The starting design is a 64-residue minibinder that lies across a mostly helical surface of its target, a GINS subunit domain-containing protein from Heterotrichida.

Target sequence: MQIYAEKSKKLVRELKTSKWLPPYNSGLINEISTEITELHGKVVESLASQNDNLAVLQAGCIERNKRGVLAYLNYRASKLESLRVENGPTIPPHYSHQLSSDEVDYFRKYSALLQEYSSKVCEFVDITADLVPPKDLFIEVRVKEEIGDIVLPVSGQVTFKKNTAQLVRREEVASLVRQGVLKQTK

Starting binder sequence: SRFMLEEVFREQYEKGVITEEQYHRLMASLDDPELMKQIFRQVLMFGKDGDYSEAVQMVVLLFN

Computed backbone of the complex, before any changes:
Amino acid sequence: MQIYAEKSKKLVRELKTSKWLPPYNSGLINEISTEITELHGKVVESLASQNDNLAVLQAGCIERNKRGVLAYLNYRASKLESLRVENGPTIPPHYSHQLSSDEVDYFRKYSALLQEYSSKVCEFVDITADLVPPKDLFIEVRVKEEIGDIVLPVSGQVTFKKNTAQLVRREEVASLVRQGVLKQTK
Amino acid sequence: SRFMLEEVFREQYEKGVITEEQYHRLMASLDDPELMKQIFRQVLMFGKDGDYSEAVQMVVLLFN
């Protein structure tokens, strides 16, 4: 029996084998893309044979494969974006063999977009909304319980005074919102 | 940006690279900010000197 979606699990697990990024695995991505195409054909065959249960299983494998490849690619893109923001427009030489040529080009294009945005700050173009996550990256929260000073992973030290409202990164405060300590207002 | 992605998708539809159904699904995906960000990353990464056919084919494979 062919076990689908194992290659996508392997791809995502490779991300955990390095402190920054493992070498780009173009071979495995190509194999998974082929598997997605094969599974689409099998779904059509299964539906034509009125084997709906098999078609559902095959569709699930397709979705798992898509999510695995997307997770891999988005994780790598996110690391390149962070590298540019934190280290400037130059890729450290020891990282270059870990990146595909497309990824090197992406870094340069992303760097050029950030440079253009930086040079036009006083003219205010909302390039951040076009390149960086939309309004959902930042949410407005109302502080329901006194927390005081807290250190957030990205934003650093932030002061939360009861009954105040602040603009914060959604990802850094999600647990506090779930606990009801902060209430999302926007 | 959204405008850039809309032009890229329209161009690829006019060239016959993607079907009308694929075009409309991609345009609808741009209404989800998270999907738009992820699509933009792939289009920017795989686009080559204004040739977006490979990038859009990858986007169709992964997001449709």
């Amino acid at each position: 029996m062919q076990i689908y979606a194992e290659k996508s699990k392997k791809l995502v697990r490779e991300l955990k084998t390095s402190k920054w990024l493992p070498p780009y695995n173009s071979g495995l991505i190509n194999e998974i893309s082929t598997e997605i195409t094969e599974l689409h054909g099998k779904v059509v065959e299964s539906l034509a044979s009125q084997n709906d249960n098999l078609a559902v299983l095959q569709a699930g494998c397709i979705e798992r494969n898509k999510r695995g490849v997307l997770a891999y690619l988005n994780y790598r893109a996110s690391k390149l974006e962070s590298l540019r923001v934190e280290n400037g427009p130059t890729i450290p030489p020891h990282y270059s063999h870990q990146l595909s040529s497309d990824e090197v080009d992406y870094f340069r294009k992303y760097s050029a977009l950030l440079q253009e945005y930086s040079s036009k700050v006083c003219e205010f173009v909302d390039i951040t909304a076009d390149l960086v996550p939309p309004k959902d990256l930042f949410i407005e929260v109302r502080v329901k319980e006194e927390i005081g000073d807290i250190v957030l992973p990205v934003s650093g030290q932030v002061t939360f005074k009861k009954n105040t409202a602040q603009l914060v990164r959604r990802e850094e405060v999600a647990s506090l919102v779930r606990q009801g300590v902060l209430k999302q207002t926007k | 940006s959204r405008f850039m992605l809309e032009e890229v998708f329209r161009e690829q539809y006019e060239k016959g690279v993607i079907t009308e159904e694929q075009y409309h699904r991609l345009m609808a995906s741009l209404d989800d900010p998270e999907l738009m960000k992820q699509i933009f990353r792939q289009v920017l990464m795989f686009g080559k000197d204004g040739d977006y056919s490979e990038a859009v084919q990858m986007v169709v494979l992964l997001f449709n």

All structures and binding effects described here are computed, and none has been measured.

On the binder's third helix, Arg41 forms a salt bridge with target Glu81, while Phe40, Leu44 and Met45 cover the patch around target Tyr106 and Leu113. From the fourth helix, Leu61, Leu62 and Phe63 rest against the stretch of target surface around Ile36, Val69 and Leu70. Each step below mutates the template, meaning the best design so far, and is compared with it. Mutated residues always belong to the binder.

Step 1 combines Phe40 to Trp, Arg41 to Ala and Asn64 to His, and the modelled interface deteriorates sharply. The binder no longer has a reliable placement. Alanine cannot keep arginine's salt bridge or its hydrogen bond to target Asn74, and tryptophan may crowd target Leu113, but the effects cannot be separated.

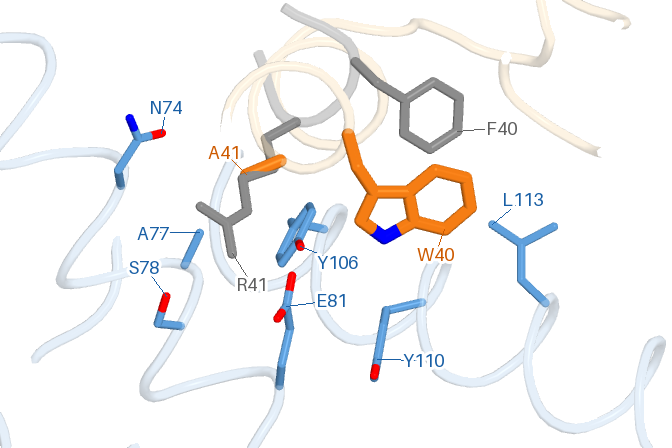
Arg41 to Ala and Phe40 to Trp near target Asn74, Glu81 and Leu113, with old side chains in gray, new ones in orange and target residues in blue. Each close-up shows one of several predicted models, with close polar atoms joined by dashes; a bond that most other predictions lack is treated as absent in the text.

In step 2, Gln42 to Leu is predicted to be helpful. Both side chains on the third helix lie against target Leu73, and a hydrocarbon probably suits that greasy neighbour better than an amide does. The gain comes even though binder Gln38 loses its hydrogen bond to target Asn74. This design becomes the template.

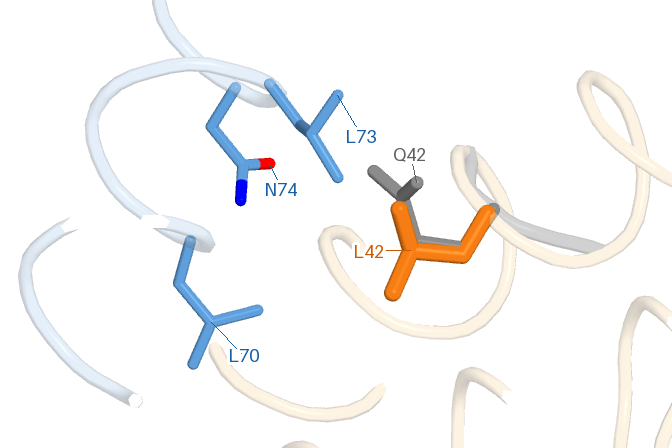
Gln42 to Leu beside target Leu70, Leu73 and Asn74.

Step 3 makes Arg41 to Met, Phe46 to Met and Leu62 to Thr, and predicted binding is far weaker. No trustworthy pose emerges. The set removes the charge facing target Glu81, the ring against target Leu73 and some of the nonpolar cover on target Val69 and Leu70. Any of these losses could matter.

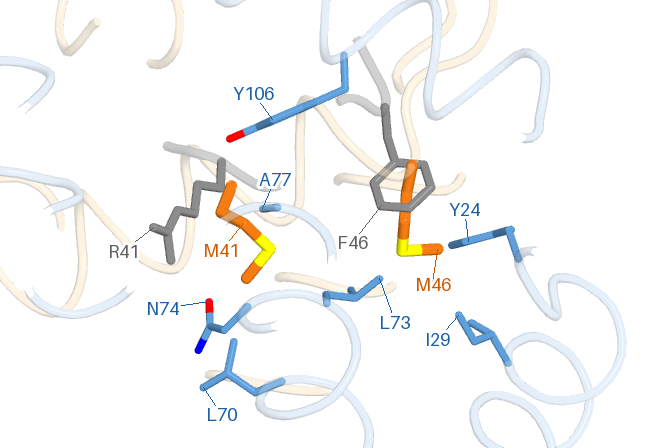
Arg41 to Met and Phe46 to Met, with target Tyr24, Leu73, Asn74 and Tyr106.

With Leu35 to Lys, Met36 to Arg and Val59 to Ile in step 4, the modelled interface improves. None of these helical positions touches the target consistently, before or after, and the only new feature is an unfavorable-looking approach of binder Glu54 to target Asp102. The contacts therefore don't explain the gain. All three mutations join the template.

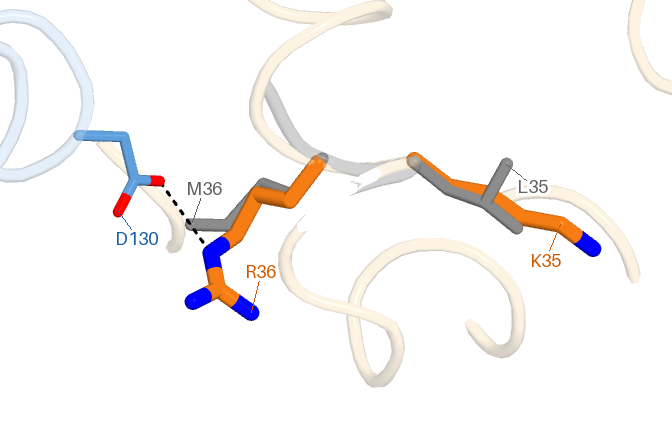
Met36 to Arg and Leu35 to Lys, shown with target Asp130.

Step 5, Gln38 to Asn, is predicted to be harmful. The shorter amide keeps its contact with target Asn74 and adds a hydrogen bond to it, while binder Leu42 comes away from target Leu73. An extra hydrogen bond is no guarantee of a better design, perhaps because it must compete with water.

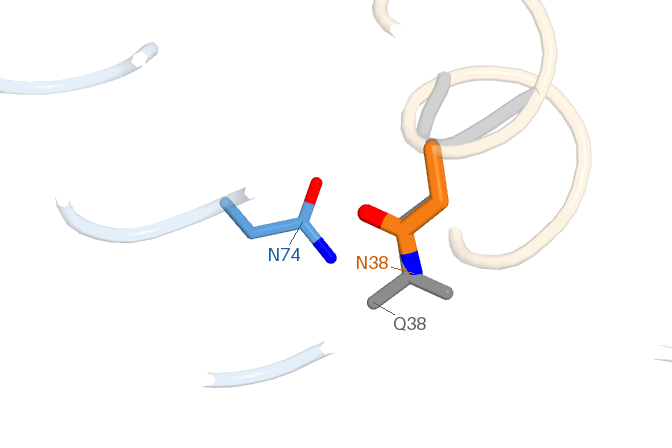
Gln38 to Asn next to target Asn74.

Predicted binding is stronger with step 6, Met58 to Phe. The methionine on the fourth helix has no lasting contact with the target, whereas the ring reaches target Leu73, probably extending the hydrophobic cluster formed there by binder Leu42 and Phe46. Binder Glu54 also moves away from the like charge of target Asp102. The template now carries Phe58.

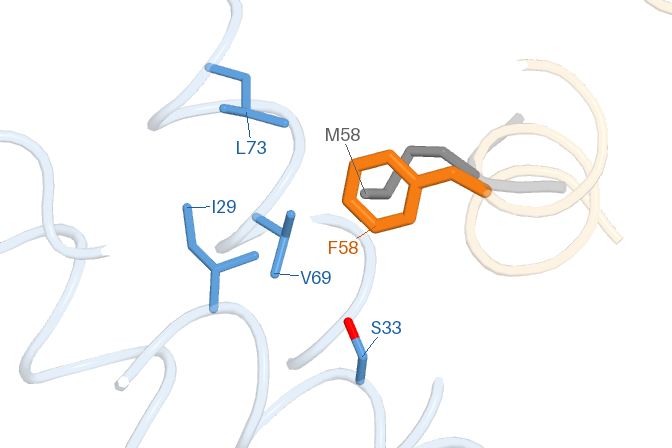
Met58 to Phe among target Ile29, Ser33, Val69 and Leu73.

Step 7 brings Met45 to Ile, Gly47 to His and Leu62 to Lys, and the modelled interface deteriorates badly. The pose becomes too uncertain to read contacts from. Possible causes include a branched side chain fitting poorly by target Tyr106, bulk in the loop that meets target Lys109, and a charge on the nonpolar target Val69 and Leu70.

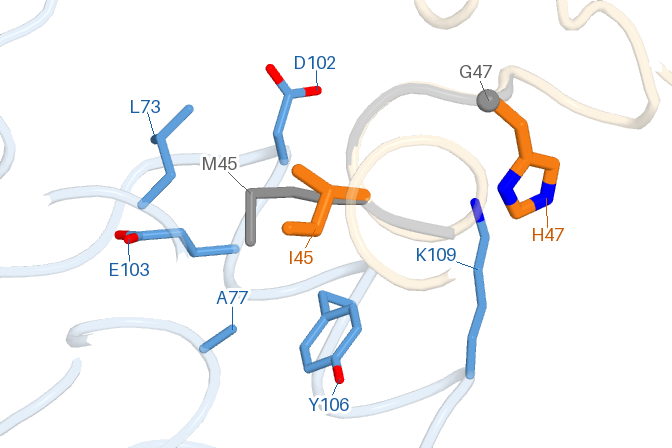
Met45 to Ile and Gly47 to His, laid onto the earlier design's pose, with target Asp102, Tyr106 and Lys109.

Gln38 to Met, Phe46 to Tyr and Gln57 to Lys, together in step 8, are predicted to be harmless but no real help. Met38 reaches target Leu73 as well as Asn74, Tyr46 hydrogen-bonds to target Tyr24, and position 57 stays out of the interface. Binder Arg41 gains a hydrogen bond to target Ser78. However, binder positions 42 and 46 both let go of target Leu73, so gains and losses may cancel. The template stays as it is.

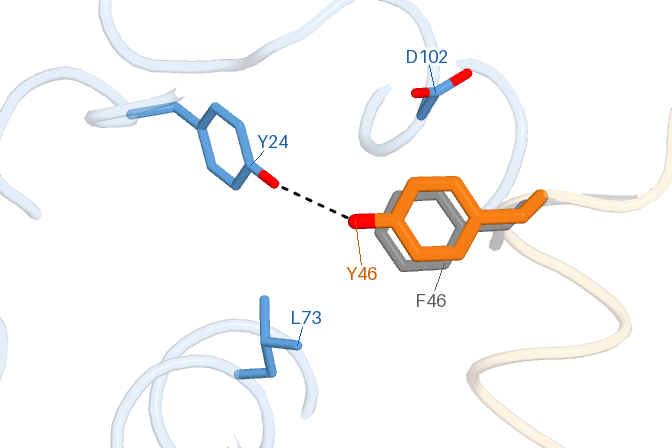
Phe46 to Tyr with target Tyr24, Leu73 and Asp102.

Step 9 tries Phe46 to Arg, Phe63 to Leu and Asn64 to Gly, and predicted binding is weaker. Arginine might seem a natural partner for target Asp102, but it only grazes that residue and gives up the ring's contact with target Leu73. Leu63 still meets target Leu70, while Gly64 loses the backbone hydrogen bond to target Lys66. Binder Leu42 and Met45 also shed contacts, so no single mutation can be blamed.

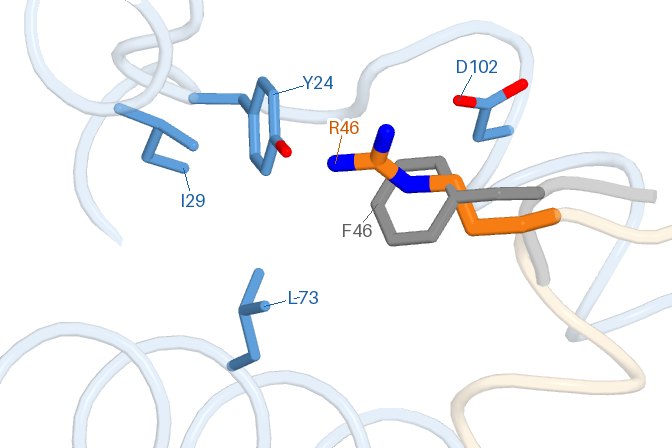
Phe46 to Arg near target Tyr24, Ile29, Leu73 and Asp102.

The modelled interface also deteriorates in step 10, Leu62 to Tyr. Tyrosine keeps leucine's contacts with target Val69 and Leu70, adds target Ile36 and Lys66, and hydrogen-bonds to target Ser33. Those contacts alone don't account for the result, though the larger, more polar side chain may fit this spot less comfortably.

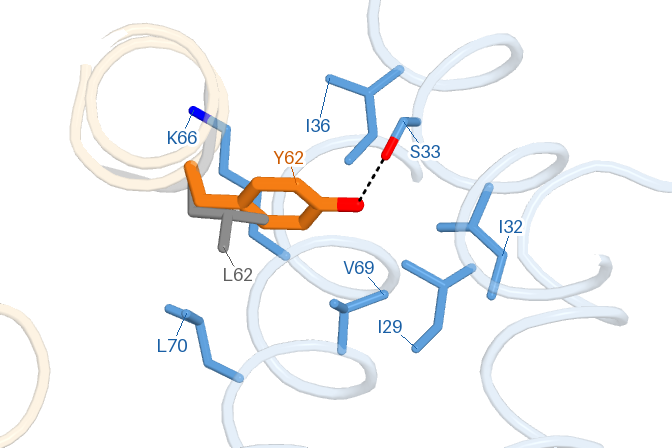
Leu62 to Tyr among target Ser33, Ile36, Lys66, Val69 and Leu70.

Step 11, Met45 to Ala, is predicted to be very harmful. Methionine spans target Asp102, Glu103 and Tyr106, whereas alanine reaches only the tyrosine. Binder Arg41 also leaves target Tyr106, and binder Leu42 and Phe46 leave target Leu73, despite small gains elsewhere. The long side chain seems to fill space that seats the whole third helix.

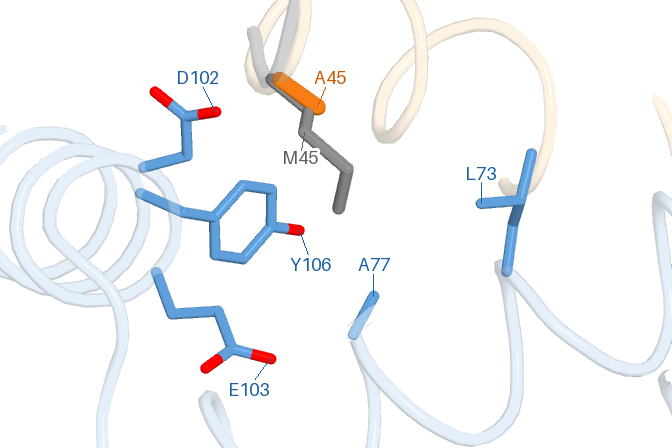
Met45 to Ala facing target Asp102, Glu103 and Tyr106.

For step 12, Leu44 to Phe, predicted binding is about the same. The ring preserves the contacts with target Tyr106 and Lys109, including the backbone hydrogen bond to the lysine, and extends to target Leu113. There appears to be room here but little reward for filling it, and the template keeps Leu44.

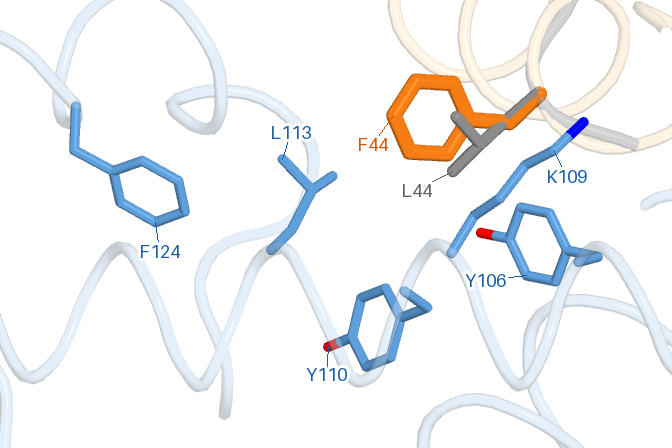
Leu44 to Phe against target Tyr106, Lys109 and Leu113.

Step 13 applies Leu42 to Val, Gly47 to Ser and Lys48 to Ala, and predicted binding is much weaker. Valine only brushes target Leu73. In the loop, Ser47 keeps the backbone hydrogen bond to target Lys109 and adds another, while Ala48 removes a positive charge near target Asp102. Thinner hydrophobic contact or the loss of glycine's flexibility could be responsible, but neither is tested alone.

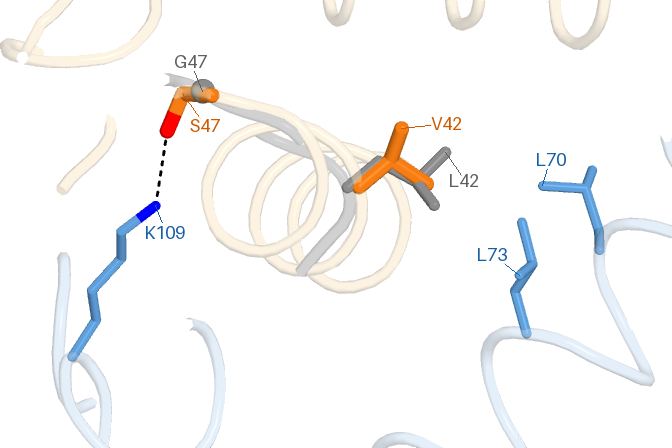
Gly47 to Ser and Leu42 to Val with target Leu70, Leu73 and Lys109.

Arg41 to Asp, in step 14, makes the modelled interface deteriorate severely. The salt bridge with target Glu81 becomes a meeting of like charges, and the contacts with target Asn74, Ala77 and Ser78 disappear. Asp41 does hydrogen-bond to target Tyr106, and binder Lys37 and Lys48 form salt bridges with target Glu81 and Asp102, but these do not compensate. This lone mutation suggests that arginine's charge, reach or both matter here.

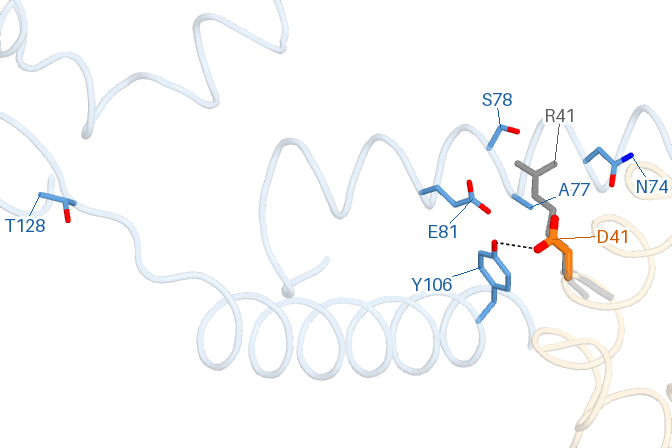
Arg41 to Asp with target Asn74, Ala77, Ser78, Glu81 and Tyr106.

Step 15 groups Arg41 to Leu, Leu61 to Asp and Leu62 to Ile, which together are predicted to be highly harmful. The model cannot settle on a dependable complex. The partner for target Glu81 is gone again, a carboxylate replaces the leucine against target Ser33 and Ile36, and position 62 changes shape, so the cause may be shared.

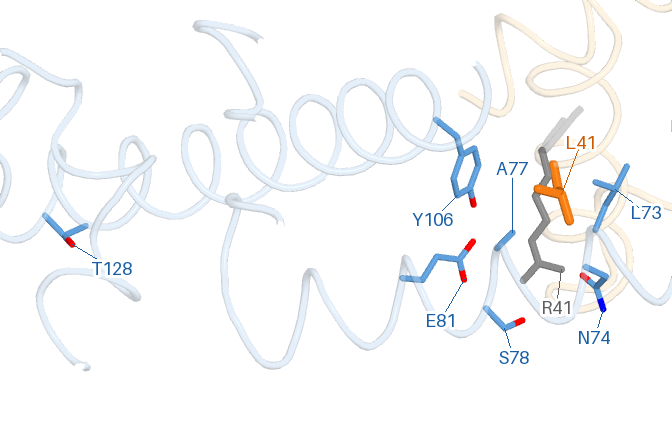
Arg41 to Leu near target Asn74, Ala77, Glu81 and Tyr106.

In step 16, Gln38 to Glu, Phe58 to Trp and Asn64 to Leu leave predicted binding essentially unchanged. Glu38 still touches target Asn74, and Leu64 keeps the hydrogen bond to target Lys66, which uses only its backbone. Trp58 trades target Leu73 for Ile29 and Ser33, and binder Leu42 and Phe46 also lose target Leu73. The new contacts may offset the lost ones, and the template is retained.

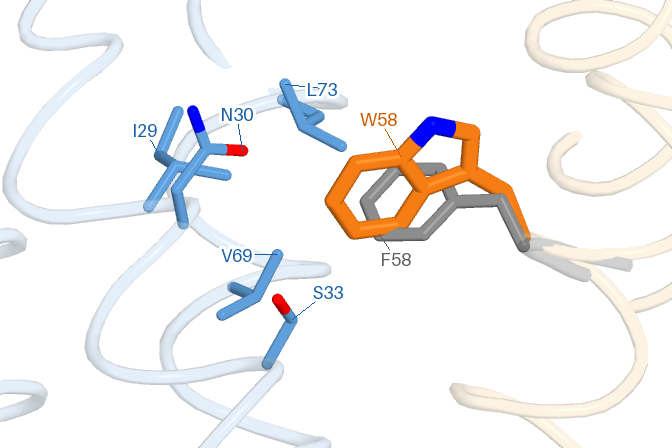
Phe58 to Trp with target Ile29, Ser33 and Leu73.

The best design overall is the template from step 6, carrying Leu35 to Lys, Met36 to Arg, Gln42 to Leu, Met58 to Phe and Val59 to Ile. Its interface is modelled with confidence, and its predicted binding is far stronger than that of the starting design.

Final binder sequence: SRFMLEEVFREQYEKGVITEEQYHRLMASLDDPEKRKQIFRLVLMFGKDGDYSEAVQFIVLLFN

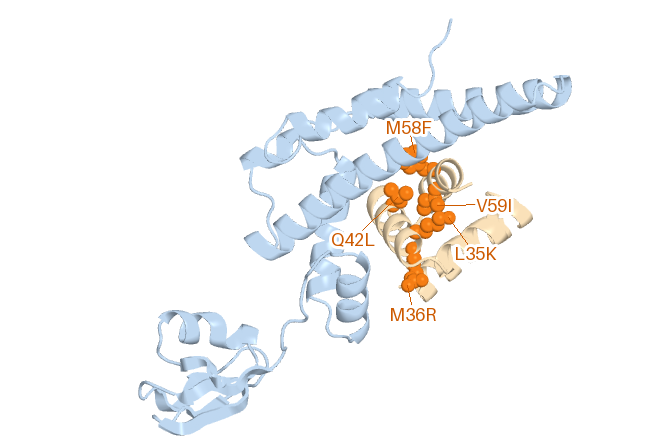
The whole final complex, with the target in pale blue, the binder in pale orange and side chains that differ from the start as orange spheres.

For this target, the predictions favor a long, positive side chain at binder position 41 to meet target Glu81, and methionine at 45 to span target Asp102, Glu103 and Tyr106. They also favor hydrophobic cover for target Leu73, with leucine at 42 and phenylalanine at 58, although some variants give up that contact at no net cost. Leucine is preferred to tyrosine at 62, over target Val69 and Leu70. Position 44 accepts leucine or phenylalanine, and an aromatic at 46 is compatible with the interface. Phe40, Gly47, Leu61 and Phe63 are sensible to keep, though they change only in groups that fare worse. The predictions argue against an acid at 41, trimming 45 to alanine, shortening 38 to asparagine, and counting on extra hydrogen bonds to make up for a poorer fit.